The site on this phage tail assembly chaperone from Eubacteriales poses a problem of mixed chemistry. Aromatic and aliphatic side chains lie among acidic and basic ones, so a binder has to cover greasy surface without stranding a charge. The starting design is a helical minibinder of 89 residues.

Target sequence: MSNLSAFMRANVQQIENHKYVASPRIRGEDGKPVEWEICCISADEYARIRSSCIRQVPVPGKKNQFATQVDTYAFQTKVCARCTVFPDLNDAALQNDWGVVKPEELLGKLLIGGEFDDYVTEVFQHNGFKTDDELVEEAKN

Starting binder: SGEDSKEMEQSILNFYTDLVRNGEELSVRQLMAGMKKLVREQAKRKGEKLTEAQVRKEGEKALVQFKIVRDLYEPQVYEEVAAEKAANN

Predicted starting complex, target first:
């Protein structure tokens, strides 16, 4: 009998959530910037999000020809929104306050451009997209 | 801005497509050097001066973007390059 217990959900070690200050403009009652909380997602959930952001569209002027259209912003915002444990981007009161109906839309409203780009980097690095320099340094240690 | 992000994405996609076209395999250091070059070129077009620390930080962010772009575009880049080679032969 092979021992598969190490692969059981209860026994596979989960990656701890990553705390990150996404915006110094968003502060708690103590006047300090609020820490956001980032989780990981599974490879199959990542792939489902990727597929939702890739479409086949007709080539103008070419009958029965299609081109693949990739929406990188949609992909980034959907992955980041899904990985955001705190704040709760699905909170209805918060979405209503910002005039949006989707968590990825809320994320795009909360963060200004540079904050969003930095947040994408943090989320993807926490999900195993570390820079090659970071991976090399980890291997040396 | 949103235009700067799209410009960088296109620059990264062009960089990746060239790697595929030429059959190149780059080391970690070569990829990072490539990303830093794209960062410096964008800064120059914007009239911005970046310190070496800023170039390194922006290069690291661009390297994450490179992996995202590769992950999203790889099938169609390979199809396009294959079609180019077939048409040229």
């Amino acid at each position: 009998m092979s021992n598969l217990s190490a692969f059981m959900r209860a026994n596979v070690q989960q990656i701890e959530n990553h705390k990150y200050v996404a915006s110094p403009r968003i502060r708690g009652e103590d006047g300090k910037p609020v820490e956001w909380e980032i989780c990981c997602i599974s490879a199959d959930e990542y792939a489902r999000i990727r597929s939702s952001c890739i479409r086949q569209v007709p080539v103008p002027g070419k009958k029965n020809q299609f081109a693949t259209q990739v929406d990188t912003y949609a992909f980034q915002t959907k992955v980041c929104a899904r990985c955001t444990v705190f704040p709760d981007l699905n909170d209805a009161a918060l979405q209503n306050d910002w005039g949006v109906v989707k968590p990825e839309e809320l994320l795009g409203k909360l963060l200004i451009g540079g904050e969003f780009d930095d947040y994408v980097t943090e989320v993807f690095q926490h999900n195993g997209f570390k820079t090659d320099d970071e991976l090399v340094e980890e291997a040396k240690n | 801005s949103g235009e700067d992000s799209k410009e960088m994405e296109q620059s990264i996609l062009n960089f990746y497509t060239d790697l595929v076209r030429n059959g190149e395999e780059l080391s970690v250091r070569q990829l990072m050097a490539g990303m830093k070059k794209l960062v410096r070129e964008q800064a120059k077009r914007k009239g911005e001066k970046l310190t070496e620390a800023q170039v390194r930080k922006e290069g690291e962010k661009a390297l994450v973007q490179f992996k995202i772009v590769r992950d999203l575009y790889e099938p169609q880049v390979y199809e396009e390059v294959a079609a180019e080679k077939a048409a040229n032969n």

Every structure and binding outcome here comes from computation, not experiment. The binder's helix 3 makes most of the starting contacts, running past the target's R50, F75, F124 and F129. All mutations are in the binder, and each mutant is made from and compared with the incumbent, the best design so far.

## Mutant 1

K67→Y + Q76→P is predicted to leave binding about unchanged, so the starting design stays. Like lysine, the tyrosine lies against the target's F129 and hydrogen-bonds to the K130 backbone. Proline gives up the contact with target T68, and a gain at one position could be masking a loss at the other.

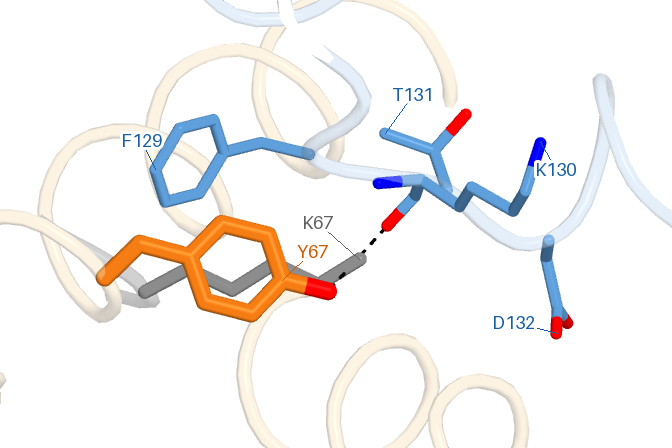
K67→Y beside target F129, K130, T131 and D132, with the old side chain gray, the new one orange and the target's residues blue. The close-ups each come from a single predicted structure, whose polar contacts are dashed; some don't hold up in repeat predictions, and the text doesn't count them.

## Mutant 2

L72→D is predicted to destabilize the complex severely. Leucine nestles among the target's R50, V70, T72 and F75, whereas the aspartate mutant has no reliable placement. Burying a carboxylate there probably costs more than the nearby arginine can repay.

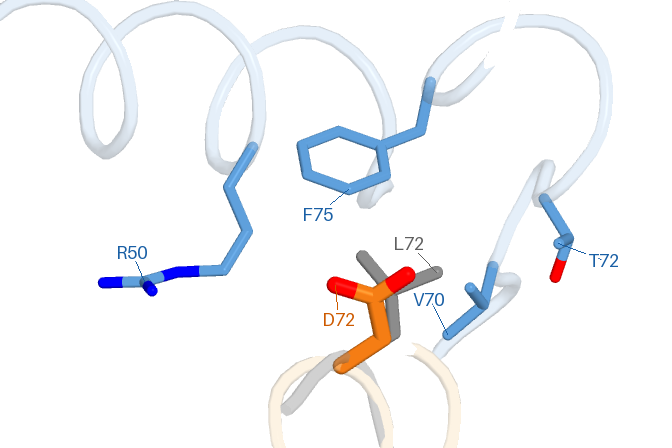
L72→D laid onto the earlier pose, with target R50, V70, T72 and F75.

## Mutant 3

K67→L + Q76→I is predicted to improve binding and becomes the incumbent. Leucine keeps the contact with target F129 but loses the hydrogen bond to K130, while isoleucine takes over against target T68. The binder's E60 also leaves target T131 and the like-charged D133. Nonpolar contact or reduced repulsion may help, but neither mutation can be credited alone.

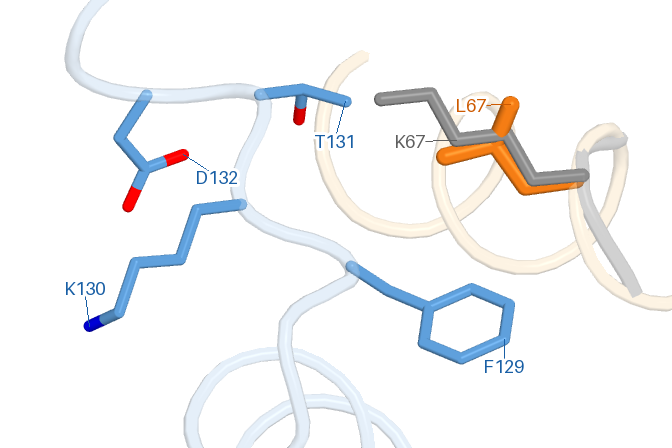
K67→L beside target F129, K130, T131 and D132.

## Mutant 4

With V64→S + Q65→T + L72→S, predicted binding is badly impaired, and no dependable pose emerges. The old side chains touch target T121, hydrogen-bond to target Q76 and fill the patch around target F75, respectively. Shrinking all three plausibly removes too much contact.

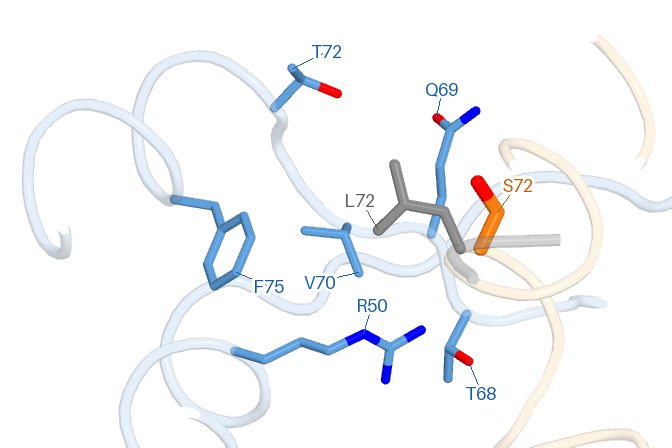
L72→S with target R50, V70, T72 and F75.

## Mutant 5

I76→K is predicted to destabilize the complex sharply. Isoleucine rests on target T68, but with lysine the binder's position becomes uncertain. Since the proline mutant manages without that contact, the new charge is a likelier culprit than the lost packing.

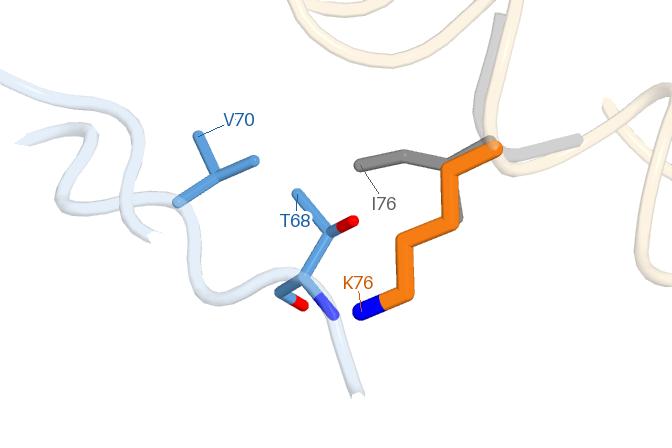
I76→K laid onto the earlier pose, near target T68 and V70.

## Mutant 6

V64→W is predicted to impair binding greatly. Valine sits against target T121, and the tryptophan mutant finds no convincing fit. The space between the helices may be too tight for an indole ring.

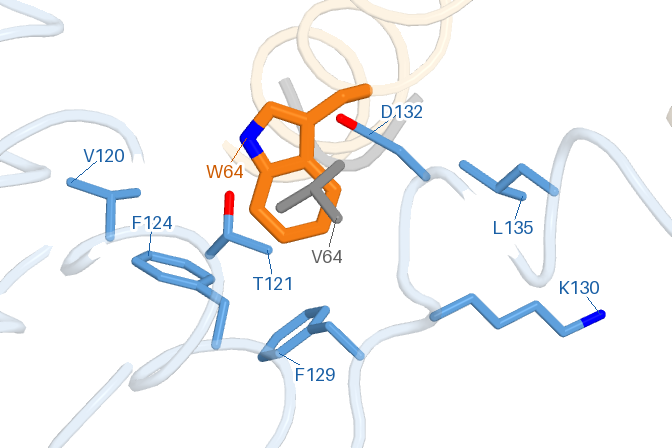
V64→W among target V120, T121, F124 and F129.

## Mutant 7

S5→R is predicted to stabilize the complex and is carried forward. Serine, on helix 1, only grazes target D117, while arginine reaches it and forms a salt bridge, the likely source of the gain. The binder's I68 also picks up contact with target Q76.

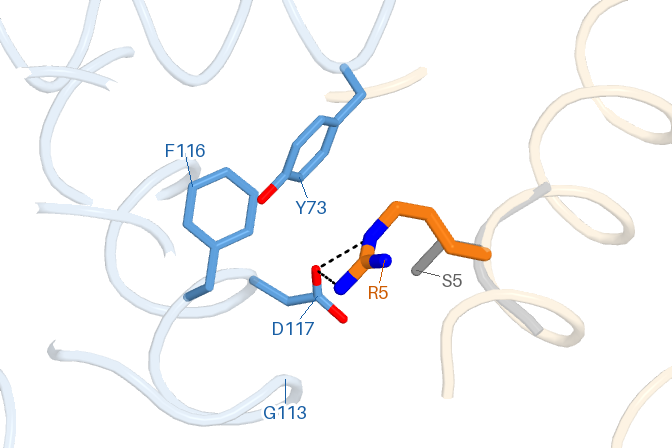
S5→R near target G113, F116 and D117.

## Mutant 8

L67→Y brings a large predicted impairment of binding. Leucine touches target F129, but the tyrosine has no lasting partner, and the binder shifts, separating its L63 from target T131 and its L72 from target R50. Tyrosine fits in mutant 1, so the trouble seems to depend on the surrounding sequence.

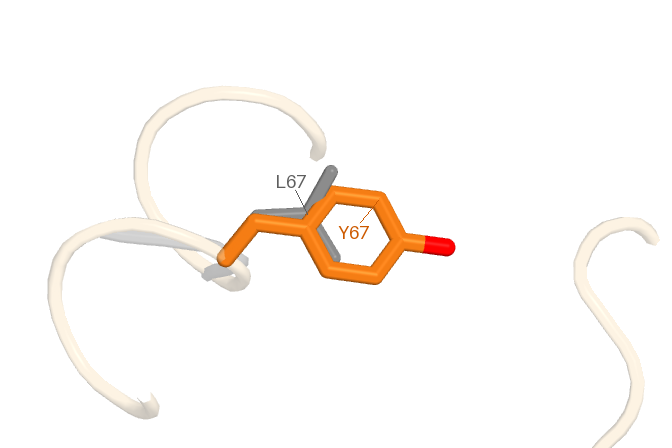
L67→Y with the old binder laid onto the new pose, and no target residue near enough to draw.

## Mutant 9

R56→K + Q65→K + D71→F is predicted to destabilize the complex heavily. The binder's D71 hydrogen-bonds to target Y46 and pairs with target R50; phenylalanine trades those side-chain bonds for nonpolar contact with both and with F75. K65 loses the hydrogen bond to target Q76, K56 merely brushes target D133, and the binder's E60 again nears that acid. Any of these could contribute.

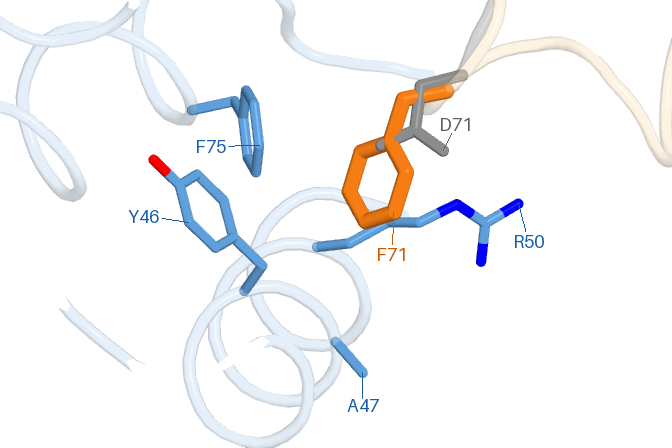
D71→F against target Y46, R50 and F75.

## Mutant 10

V55→I + L67→Y is predicted to impair binding severely and yields no trustworthy pose. V55 has no steady partner to lose, whereas L67 touches target F129. The result echoes mutant 8, so I55 evidently does not rescue the tyrosine.

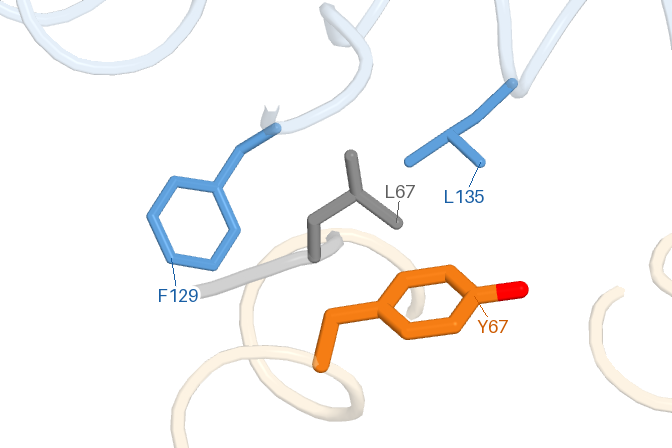
L67→Y near target F129 and L135.

## Mutant 11

For R5→K + Q54→E + E74→G, the prediction is a greatly destabilized complex with no settled arrangement. Of the old residues, only R5 holds the target, through D117. Lysine may replace it poorly, or glycine may loosen helix 3.

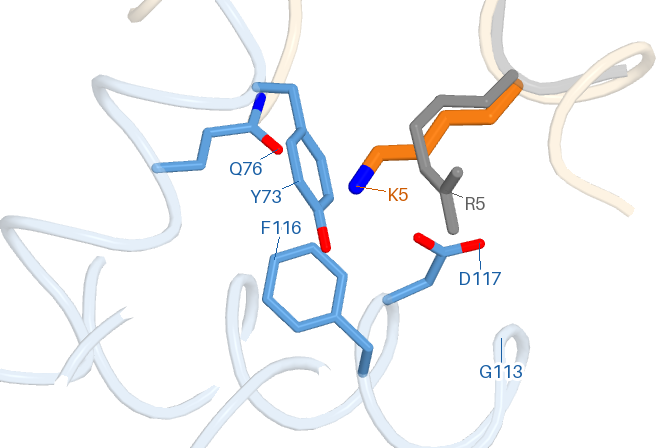
R5→K laid onto the earlier pose, near target G113, F116 and D117.

## Mutant 12

Q54→E alone leaves predicted binding essentially the same and is not kept. Neither side chain engages the target steadily, which points to the other two mutations as the trouble in mutant 11.

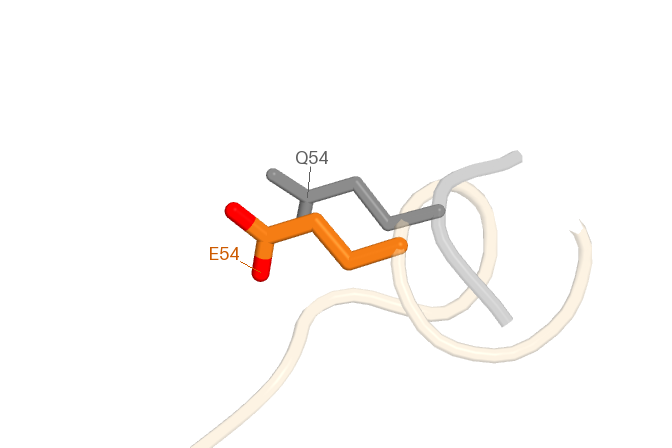
Q54→E, with no target residue near enough to draw.

## Mutant 13

D71→A is predicted to destabilize the complex greatly. Aspartate's hydrogen bond to target Y46 and salt bridge to target R50 disappear, and alanine scarcely reaches either residue. This incumbent appears to depend on those polar bonds.

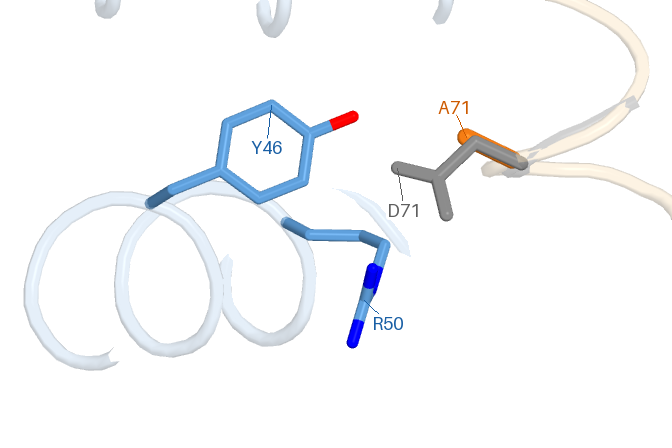
D71→A beside target Y46 and R50.

## Mutant 14

A33→K + L67→Y + D71→A is predicted to improve binding and becomes the incumbent, although two of its mutations are each very damaging alone. Tyrosine now keeps the contact with target F129 and adds a hydrogen bond to the K130 backbone. The binder's V28 meets target K130, and its M32 and E60 meet T131. A71 still hardly reaches target Y46 or R50, and position 33 has no steady partner before or after.

Perhaps releasing the aspartate's bonds lets the binder settle toward the target's F129 loop, but the contacts do not establish this, and the gain belongs to the combination.

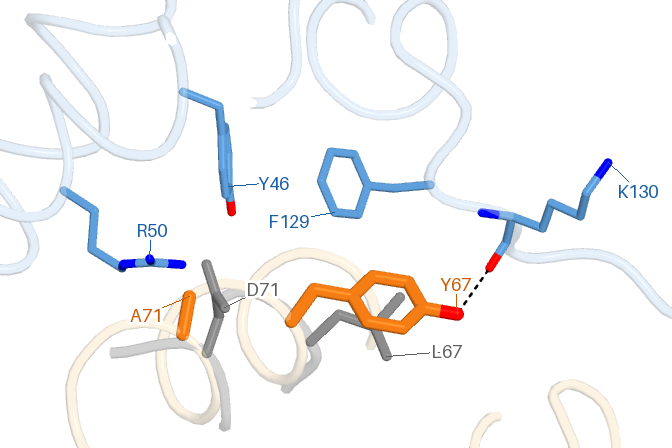
D71→A and L67→Y with target Y46, R50, F129 and K130.

## Mutant 15

E9→K + M32→S + K61→R is predicted to impair binding. K9 preserves the hydrogen bond to target T72. R61 retains the salt bridge to target D118 but leans on D117 instead of T121, and S32 touches target D132 instead of T131. The binder's V28 leaves target K130 for L135, and its E60 approaches target D133. Poorer loop packing and charge repulsion are both plausible causes.

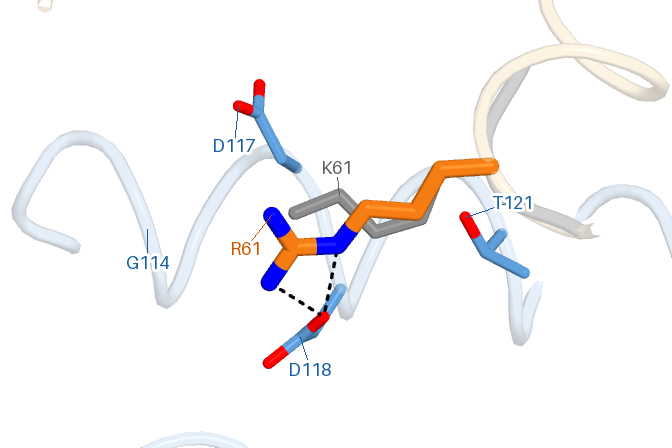
K61→R beside target D117, D118 and T121.

## Mutant 16

V64→Y + Y67→Q is predicted to destabilize the complex drastically, leaving no credible pose. Valine fits against target T121 and F124, while Y67 holds the F129 loop. A ring at 64 may crowd the interface, as suspected for tryptophan, though losing Y67 could also matter.

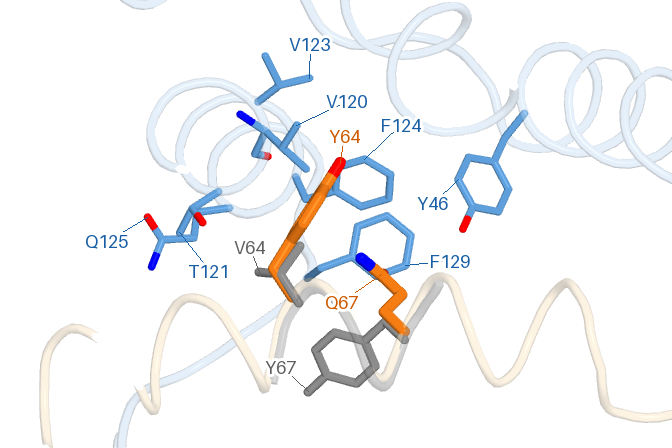
V64→Y + Y67→Q laid onto the earlier pose, with target T121, F124 and F129.

## Mutant 17

E60→A + K61→V makes little predicted difference to binding, and the incumbent stands. Alanine still touches target T131, but valine loses the salt bridge to target D118 and only skims T121. That bridge may be dispensable, or removing a glutamate near the target's acids may offset its loss.

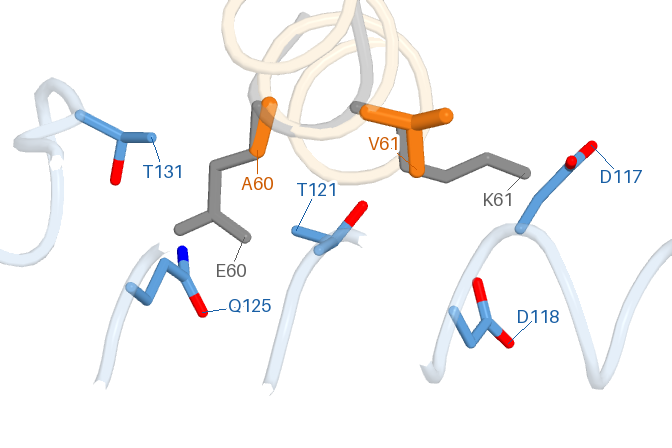
E60→A + K61→V with target D117, D118, T121 and T131.

## What the target wants

The best design is mutant 14, which carries S5→R + A33→K + K67→Y + D71→A + Q76→I and is predicted to bind far better than the start.

Final binder: SGEDRKEMEQSILNFYTDLVRNGEELSVRQLMKGMKKLVREQAKRKGEKLTEAQVRKEGEKALVQFYIVRALYEPIVYEEVAAEKAANN

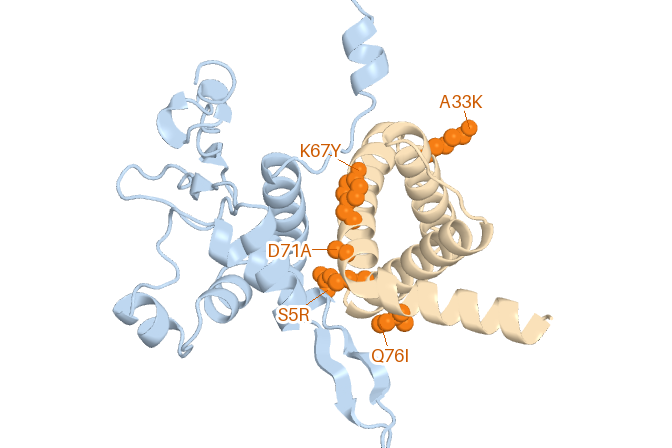
The final complex, with the target pale blue, the binder pale orange and side chains that differ from the start as orange spheres.

The predictions favor a nonpolar face on helix 3: leucine at 72 against target R50, V70 and F75, a compact valine at 64 against target T121 and F124, and an uncharged residue such as isoleucine at 76 by target T68. The binder's I68, never varied, lies between them on target F75 and F124. At the edge, arginine at 5 is favored for pairing with target D117, and the binder's Q65 hydrogen-bonds to target Q76 in the best design.

Binder positions 67 and 71 are best chosen together. The models support leucine with aspartate, which bonds to target Y46 and R50, and favor tyrosine with alanine in the presence of K33, where the ring contacts target F129. They argue against making either swap alone, and against aspartate at 72, lysine at 76 or a bulky aromatic at 64.